Side chains at the interface between a minibinder and NirD

A methionine on a beta strand, with acidic and basic side chains around it, marked the site on the target, the nitrite reductase small subunit NirD. The binder was a helical miniprotein of 74 residues. Every structure and binding verdict here was predicted, and none was measured.

Target sequence: MLLTLEKNETITWHLACRAEDVPEDGGACALIEGRQVAVFNFTRRGEWYATDNQCPHRQQMALSRGMIGSQGGEPKVACPFHKKTFSLQSGKCLSDKGYEIATYEVRVEDGLVYVAL

Starting binder: NEAEVAQAALERARIMLWLVKNSPELFSLEDMQHQHGAARRAYQRTPMSKKMRREMKATLKEVKRVIDELAAAQ

Predicted structure:
């Protein structure tokens, strides 16, 4: 039938926001299908990233408000509450084992940001 | 809306200050400088009350002071 249809959740592209709504070298939160998604405009690298907005440490909806950087070449975000840092590429916690976040593909076309869920 | 956007911007600036003061090892100096510049540009375009604007200016000034101290120490 389709390429993958049994029990597999369908991955679809969702309009998240306008690119101009996401602060340069920062993040914003988009609500997509009832889920809070953090979208990051890493302007210095010319790259976009998306993750869950919820920090897994204390389940705060906070990652979109975190500080982003790339020391050592890996893009990361620091959660504002307890300094947990996560790779924007892998979702793995870089500062403390045992935590991770979901990451999502992002496309920007004609000034609009799309996220694959 | 405007109040929520302004409050979020101020919160991000306060978070930035806390991180550069308490965990500078998480970011390169270039990252910190770039983040400060981006926050200042965003602040200039963000509608906010006179009180919030004063708080934002003070916060970003302190962020820059800390970053400059870190740069001088390298």
């Amino acid at each position: 039938m389709l390429l993958t249809l049994e029990k597999n959740e369908t991955i679809t592209w969702h309009l998240a926001c306008r690119a101009e709504d996401v602060p340069e070298d920062g993040g914003a939160c988009a609500l997509i299908e009832g889920r809070q998604v953090a979208v990051f405009n890493f302007t210095r690298r010319g790259e976009w990233y998306a993750t869950d907005n919820q920090c897994p440490h204390r389940q705060q909806m906070a990652l979109s408000r975190g500080m982003i950087g790339s020391q050592g070449g890996e893009p990361k975000v620091a959660c504002p509450f307890h300094k947990k840092t996560f790779s924007l590429q892998s979702g793995k916690c870089l500062s403390d084992k045992g935590y991770e976040i979901a990451t999502y593909e992002v496309r920007v076309e004609d000034g609009l940001v799309y996220v694959a869920l | 809306n405007e109040a929520e956007v302004a409050q979020a911007a101020l919160e991000r600036a306060r978070i930035m200050l806390w991180l550069v003061k308490n965990s500078p090892e998480l970011f390169s100096l270039e990252d910190m400088q770039h983040q400060h510049g981006a926050a200042r540009r965003a602040y200039q375009r963000t509608p906010m009350s006179k009180k919030m604007r004063r708080e934002m200016k003070a916060t970003l000034k302190e962020v820059k002071r800390v970053i400059d101290e870190l740069a001088a120490a390298q």

The binder's first two helices and the loop between them faced that methionine, M67, and its surroundings. Each variant was built on the incumbent, the best design so far, and compared with it.

The first swap, E25H, changed a binder loop residue with no steady hold on the target. In the modelled complex, the variant bound about as favorably as the incumbent and was not kept. The histidine only grazed target Q71.

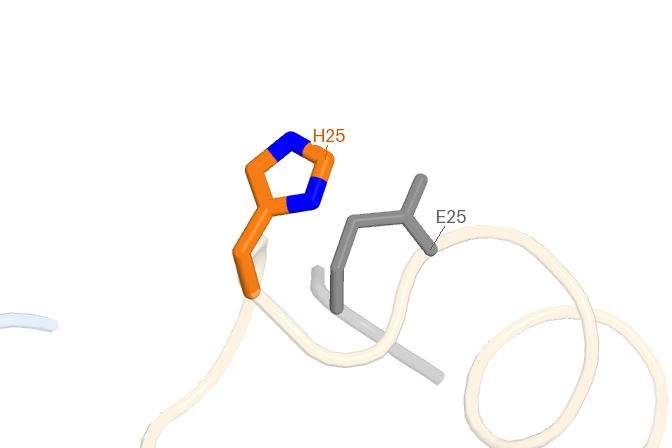
E25H, with the old side chain gray and the new one orange; target residues, otherwise blue, were too distant to be drawn. Here and below, any dashes link polar atoms that lie close in one sampled model; the discussion ignores those that don't recur across predictions.

R41L replaced a second-helix arginine that formed a salt bridge with target E24. The prediction was essentially unchanged binding, so the incumbent stayed. Leucine found no lasting partner, suggesting that the bridge was dispensable or that contact shifts elsewhere offset its loss.

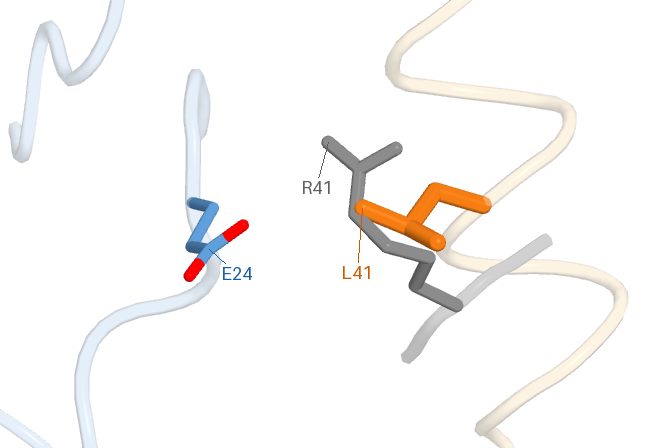
R41L beside target E24.

M16F altered a first-helix residue that lay against target M67. What it produced in the model was much the same binding, and it was set aside. The ring also met M67, apparently gaining nothing from its extra bulk.

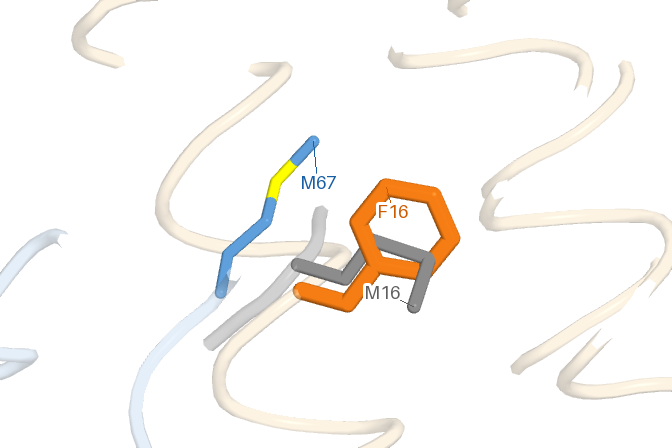
M16F beside target M67.

I15V shortened a first-helix side chain resting on target P80. The variant was predicted to bind about equally well and was not adopted. Valine still reached the proline, so the missing methyl group probably mattered little.

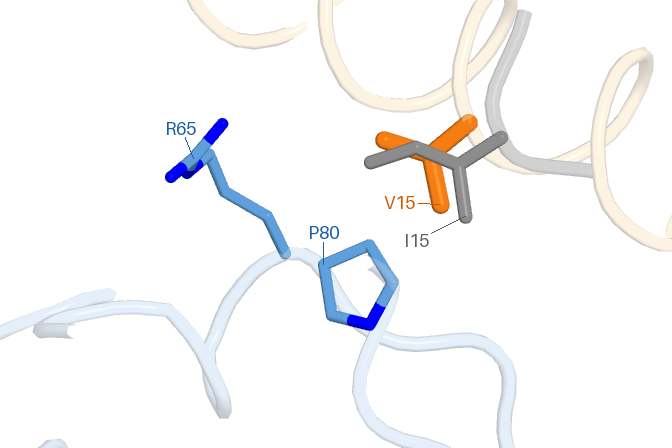
I15V with target R65 and P80.

M16I returned to the binder methionine facing target M67. In the modelled complex, this variant bound far more favorably and became the incumbent. Isoleucine kept the M67 contact, while binder R12 left target R65 and hydrogen-bonded to the backbone of target E24 and D25. Unlike methionine or phenylalanine, isoleucine branches next to the backbone, and that compact shape may have seated the helix better.

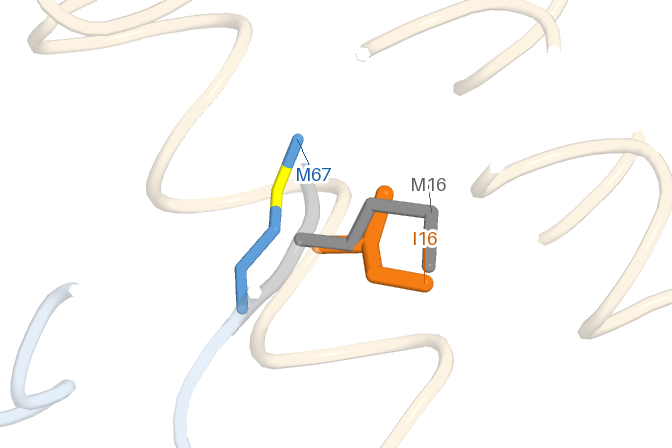
M16I beside target M67.

F27I changed the binder loop phenylalanine that covered target M67 and A78. The prediction was much weaker binding, and F27 stayed. No reliable arrangement of the complex emerged, so a need for the broad, flat ring could only be inferred.

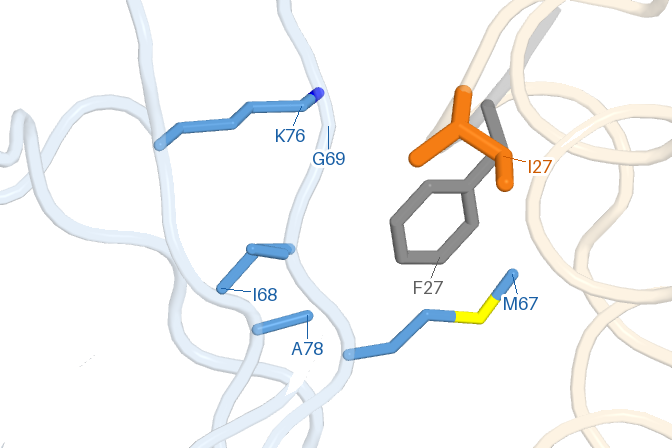
F27I with target M67, I68, G69, K76 and A78.

E11K+D31E involved both contacting helices. Binder E11 had paired with target R65, while binder D31 had paired with target R44, touched G69 and hydrogen-bonded to the S70 backbone. The swaps produced weaker predicted binding and were dropped. E31 still held target G69 and S70, but both salt bridges disappeared, and K11 had no steady partner. Putting a positive charge near an arginine or lengthening the acid could each have been responsible.

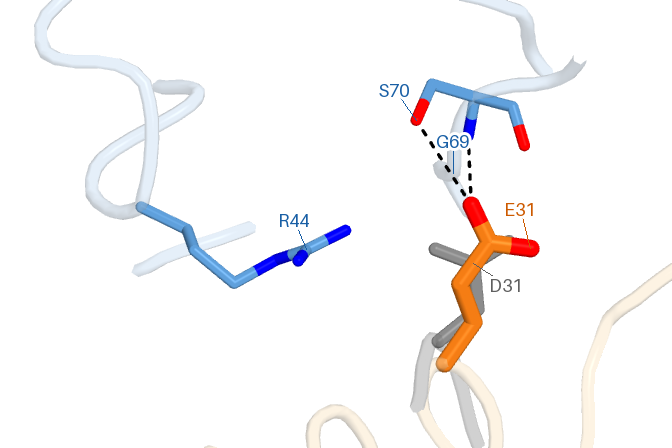
D31E with target R44, G69 and S70.

R12K exchanged the first-helix arginine bonded to the backbone of target E24 and D25. It made the binder far worse by prediction and was rejected. Lysine turned to the backbone of target G66 instead. With charge preserved, the likely loss was arginine's guanidinium group, which can donate hydrogen bonds to neighboring carbonyls at once.

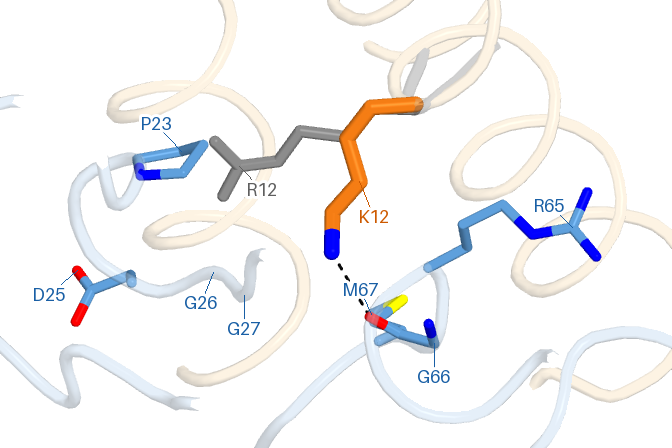
R12K with target residues including D25, G26, R65 and G66.

S23Y+R41N replaced a loop serine that touched and hydrogen-bonded to target K83, along with the arginine paired with target E24. In the modelled complex, the variant bound less favorably, and the incumbent stood. Tyrosine leaned on K83 without the hydrogen bond, and asparagine made no steady contact. The earlier tolerance of R41L cast suspicion on S23Y, though neither swap was tested alone.

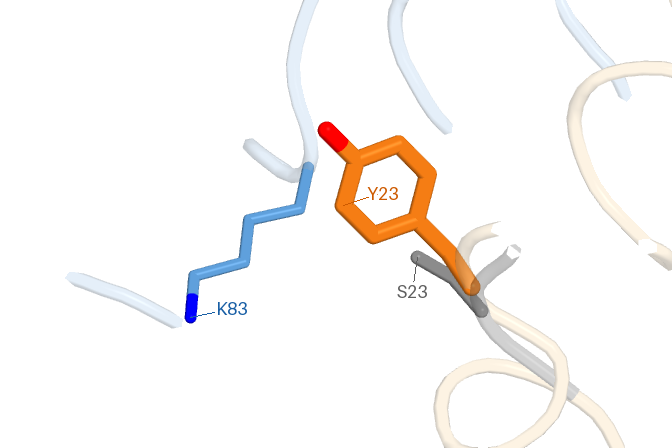
S23Y beside target K83.

R12A+F27Y removed the arginine that held the backbone of target E24 and D25, and added a hydroxyl to the ring over target M67 and A78. Binding was predicted to weaken greatly, so neither swap was kept. The binder could not be placed with confidence. Lost hydrogen bonds and a polar group on a nonpolar patch were both plausible causes.

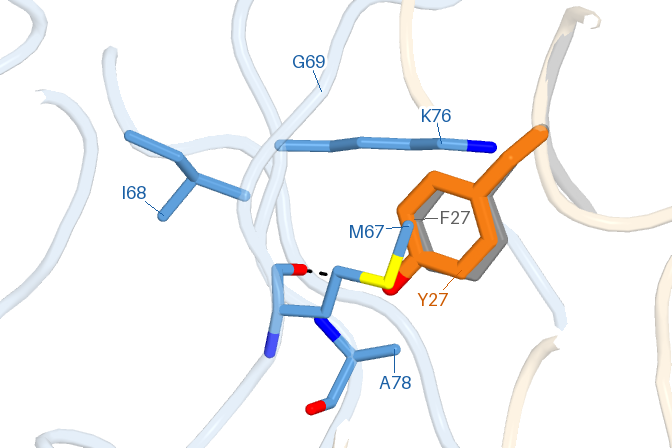
F27Y with target M67, I68, G69, K76 and A78.

F27V+M32V shrank that same phenylalanine and a second-helix methionine that brushed target M67. What the pair produced was weaker computed binding, and it was discarded. The binder shifted: V27 only skimmed target Q71 and K76, V32 had no stable contact, and R12 moved to target S64 and R65. Reduced hydrophobic cover over target M67 probably let the binder slide.

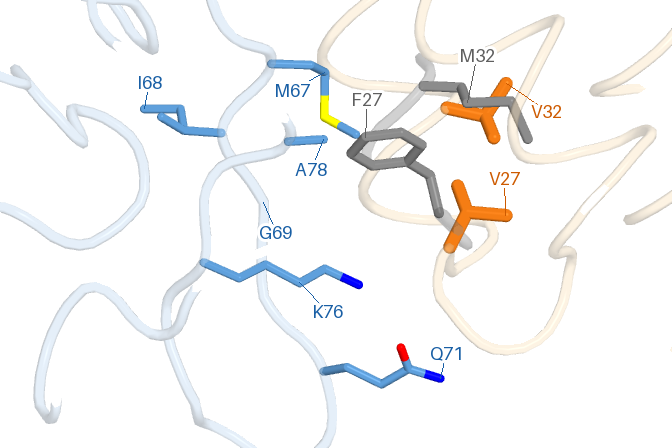
F27V+M32V with target M67, I68, G69, Q71, K76 and A78.

V20A trimmed a first-helix valine that only just reached target M67. It made predicted binding far worse, so valine remained. Alanine lost that touch, binder R12 lost its bonds to the backbone of target E24 and D25, and binder I15 moved from target R65 to M67. The valine may have helped position the helix despite its slight direct contact.

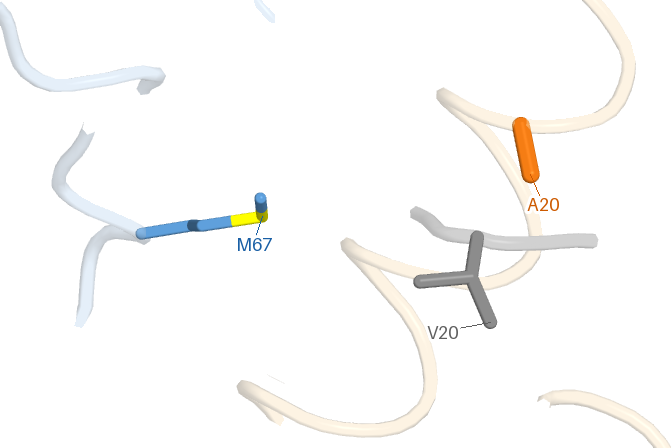
V20A beside target M67.

L26E changed a loop leucine that lay against target K83 and T85 and bonded through its own backbone to target K76. In the model, the variant bound about as favorably as the incumbent and was not carried forward. Glutamate kept the backbone bond and the T85 contact and added a salt bridge to K76, perhaps just repaying the cost of taking a charge out of water.

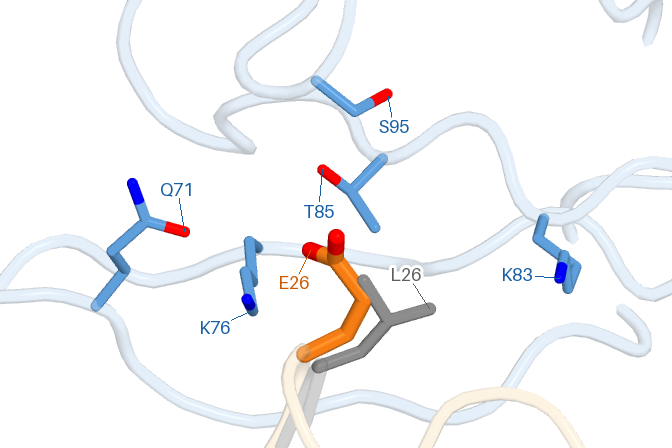
L26E with target residues including K76, K83 and T85.

H34T replaced a second-helix histidine resting against target R44. The prediction was stronger binding, and the variant became the incumbent. Threonine fitted against both target D25 and R44, although some contacts were lost, including the salt bridge from binder D31 to R44. The smaller polar side chain may have suited the space better, but the contacts did not clearly explain the gain.

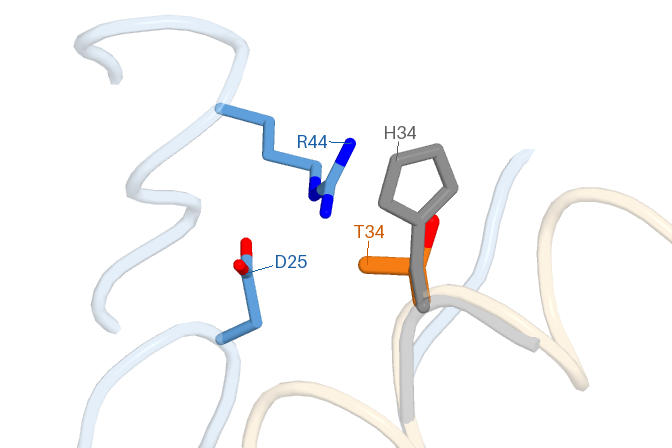
H34T with target D25 and R44.

V5I enlarged a residue early in the first helix that had no steady target contact. It produced essentially unaltered predicted binding and was left out. Isoleucine likewise stayed clear of the target.

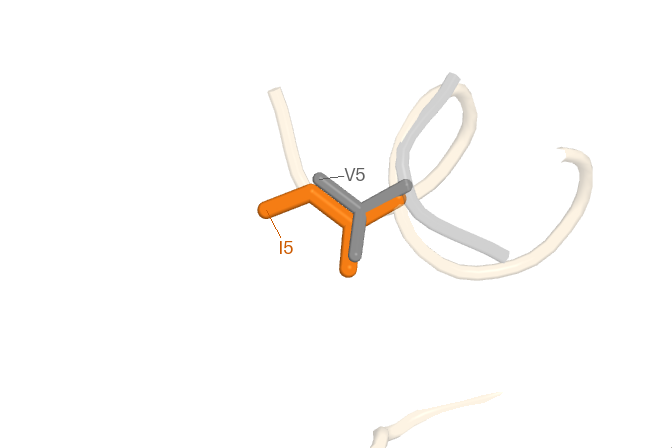
V5I, with no target residue near enough to be drawn.

W18D put an acid in place of a first-helix tryptophan lying along target K83. It made the binder better by prediction and joined M16I and H34T in the incumbent. Aspartate formed a salt bridge with K83, binder S23 gave up its hydrogen bond to that lysine, and binder F27 extended onto target I68, G69 and K76. The lysine apparently preferred an opposite charge here to a large ring.

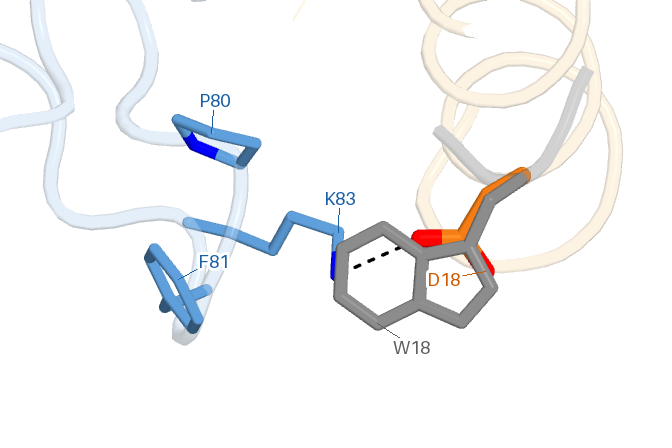
W18D with target P80, F81 and K83.

L19F+M52V changed a first-helix leucine touching target M67 and K83, and a third-helix methionine with no regular target contact. In the modelled complex, the variant bound more favorably, and both swaps were kept. F19 spanned target M67, A78, P80 and K83, while V52 remained off the interface. Fuller coverage of the nonpolar patch was the likelier explanation, but no variant separated the two swaps.

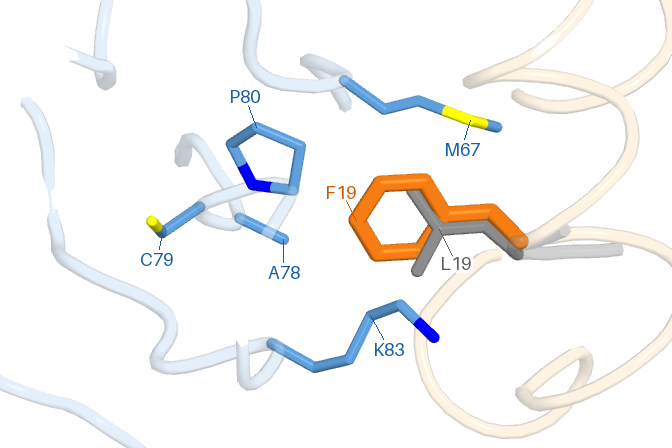
L19F with target M67, A78, C79, P80 and K83.

The best design overall was therefore M16I+W18D+L19F+H34T+M52V. It had a confidently modelled interface and was predicted to bind far better than the start.

Final binder: NEAEVAQAALERARIILDFVKNSPELFSLEDMQTQHGAARRAYQRTPMSKKVRREMKATLKEVKRVIDELAAAQ

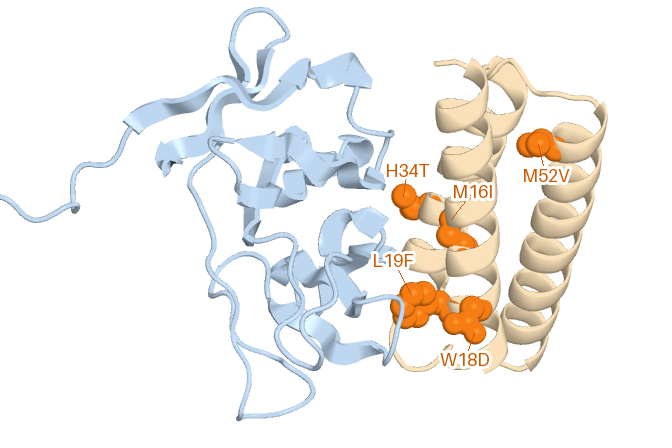
The whole final complex, with the target pale blue, the binder pale orange and the side chains that differ from the start as orange spheres.

What the predictions favored against NirD was hydrophobic cover over target M67, A78 and P80. On the binder, that meant isoleucine at 16, valine at 20, phenylalanine at 27, isoleucine or valine at 15, and probably phenylalanine at 19. Around this core they favored arginine at 12 for the backbone of target E24 and D25, aspartate at 18 for target K83, and threonine at 34 beside target D25 and R44.

The predictions tolerated the single swaps tried at binder positions 5, 25, 26 and 41, and a salt bridge gained or lost was no sure guide to the outcome. They argued against lysine at 12, alanine at 20 and replacing F27, and, on the evidence of paired swaps only, against disturbing E11, S23 and D31.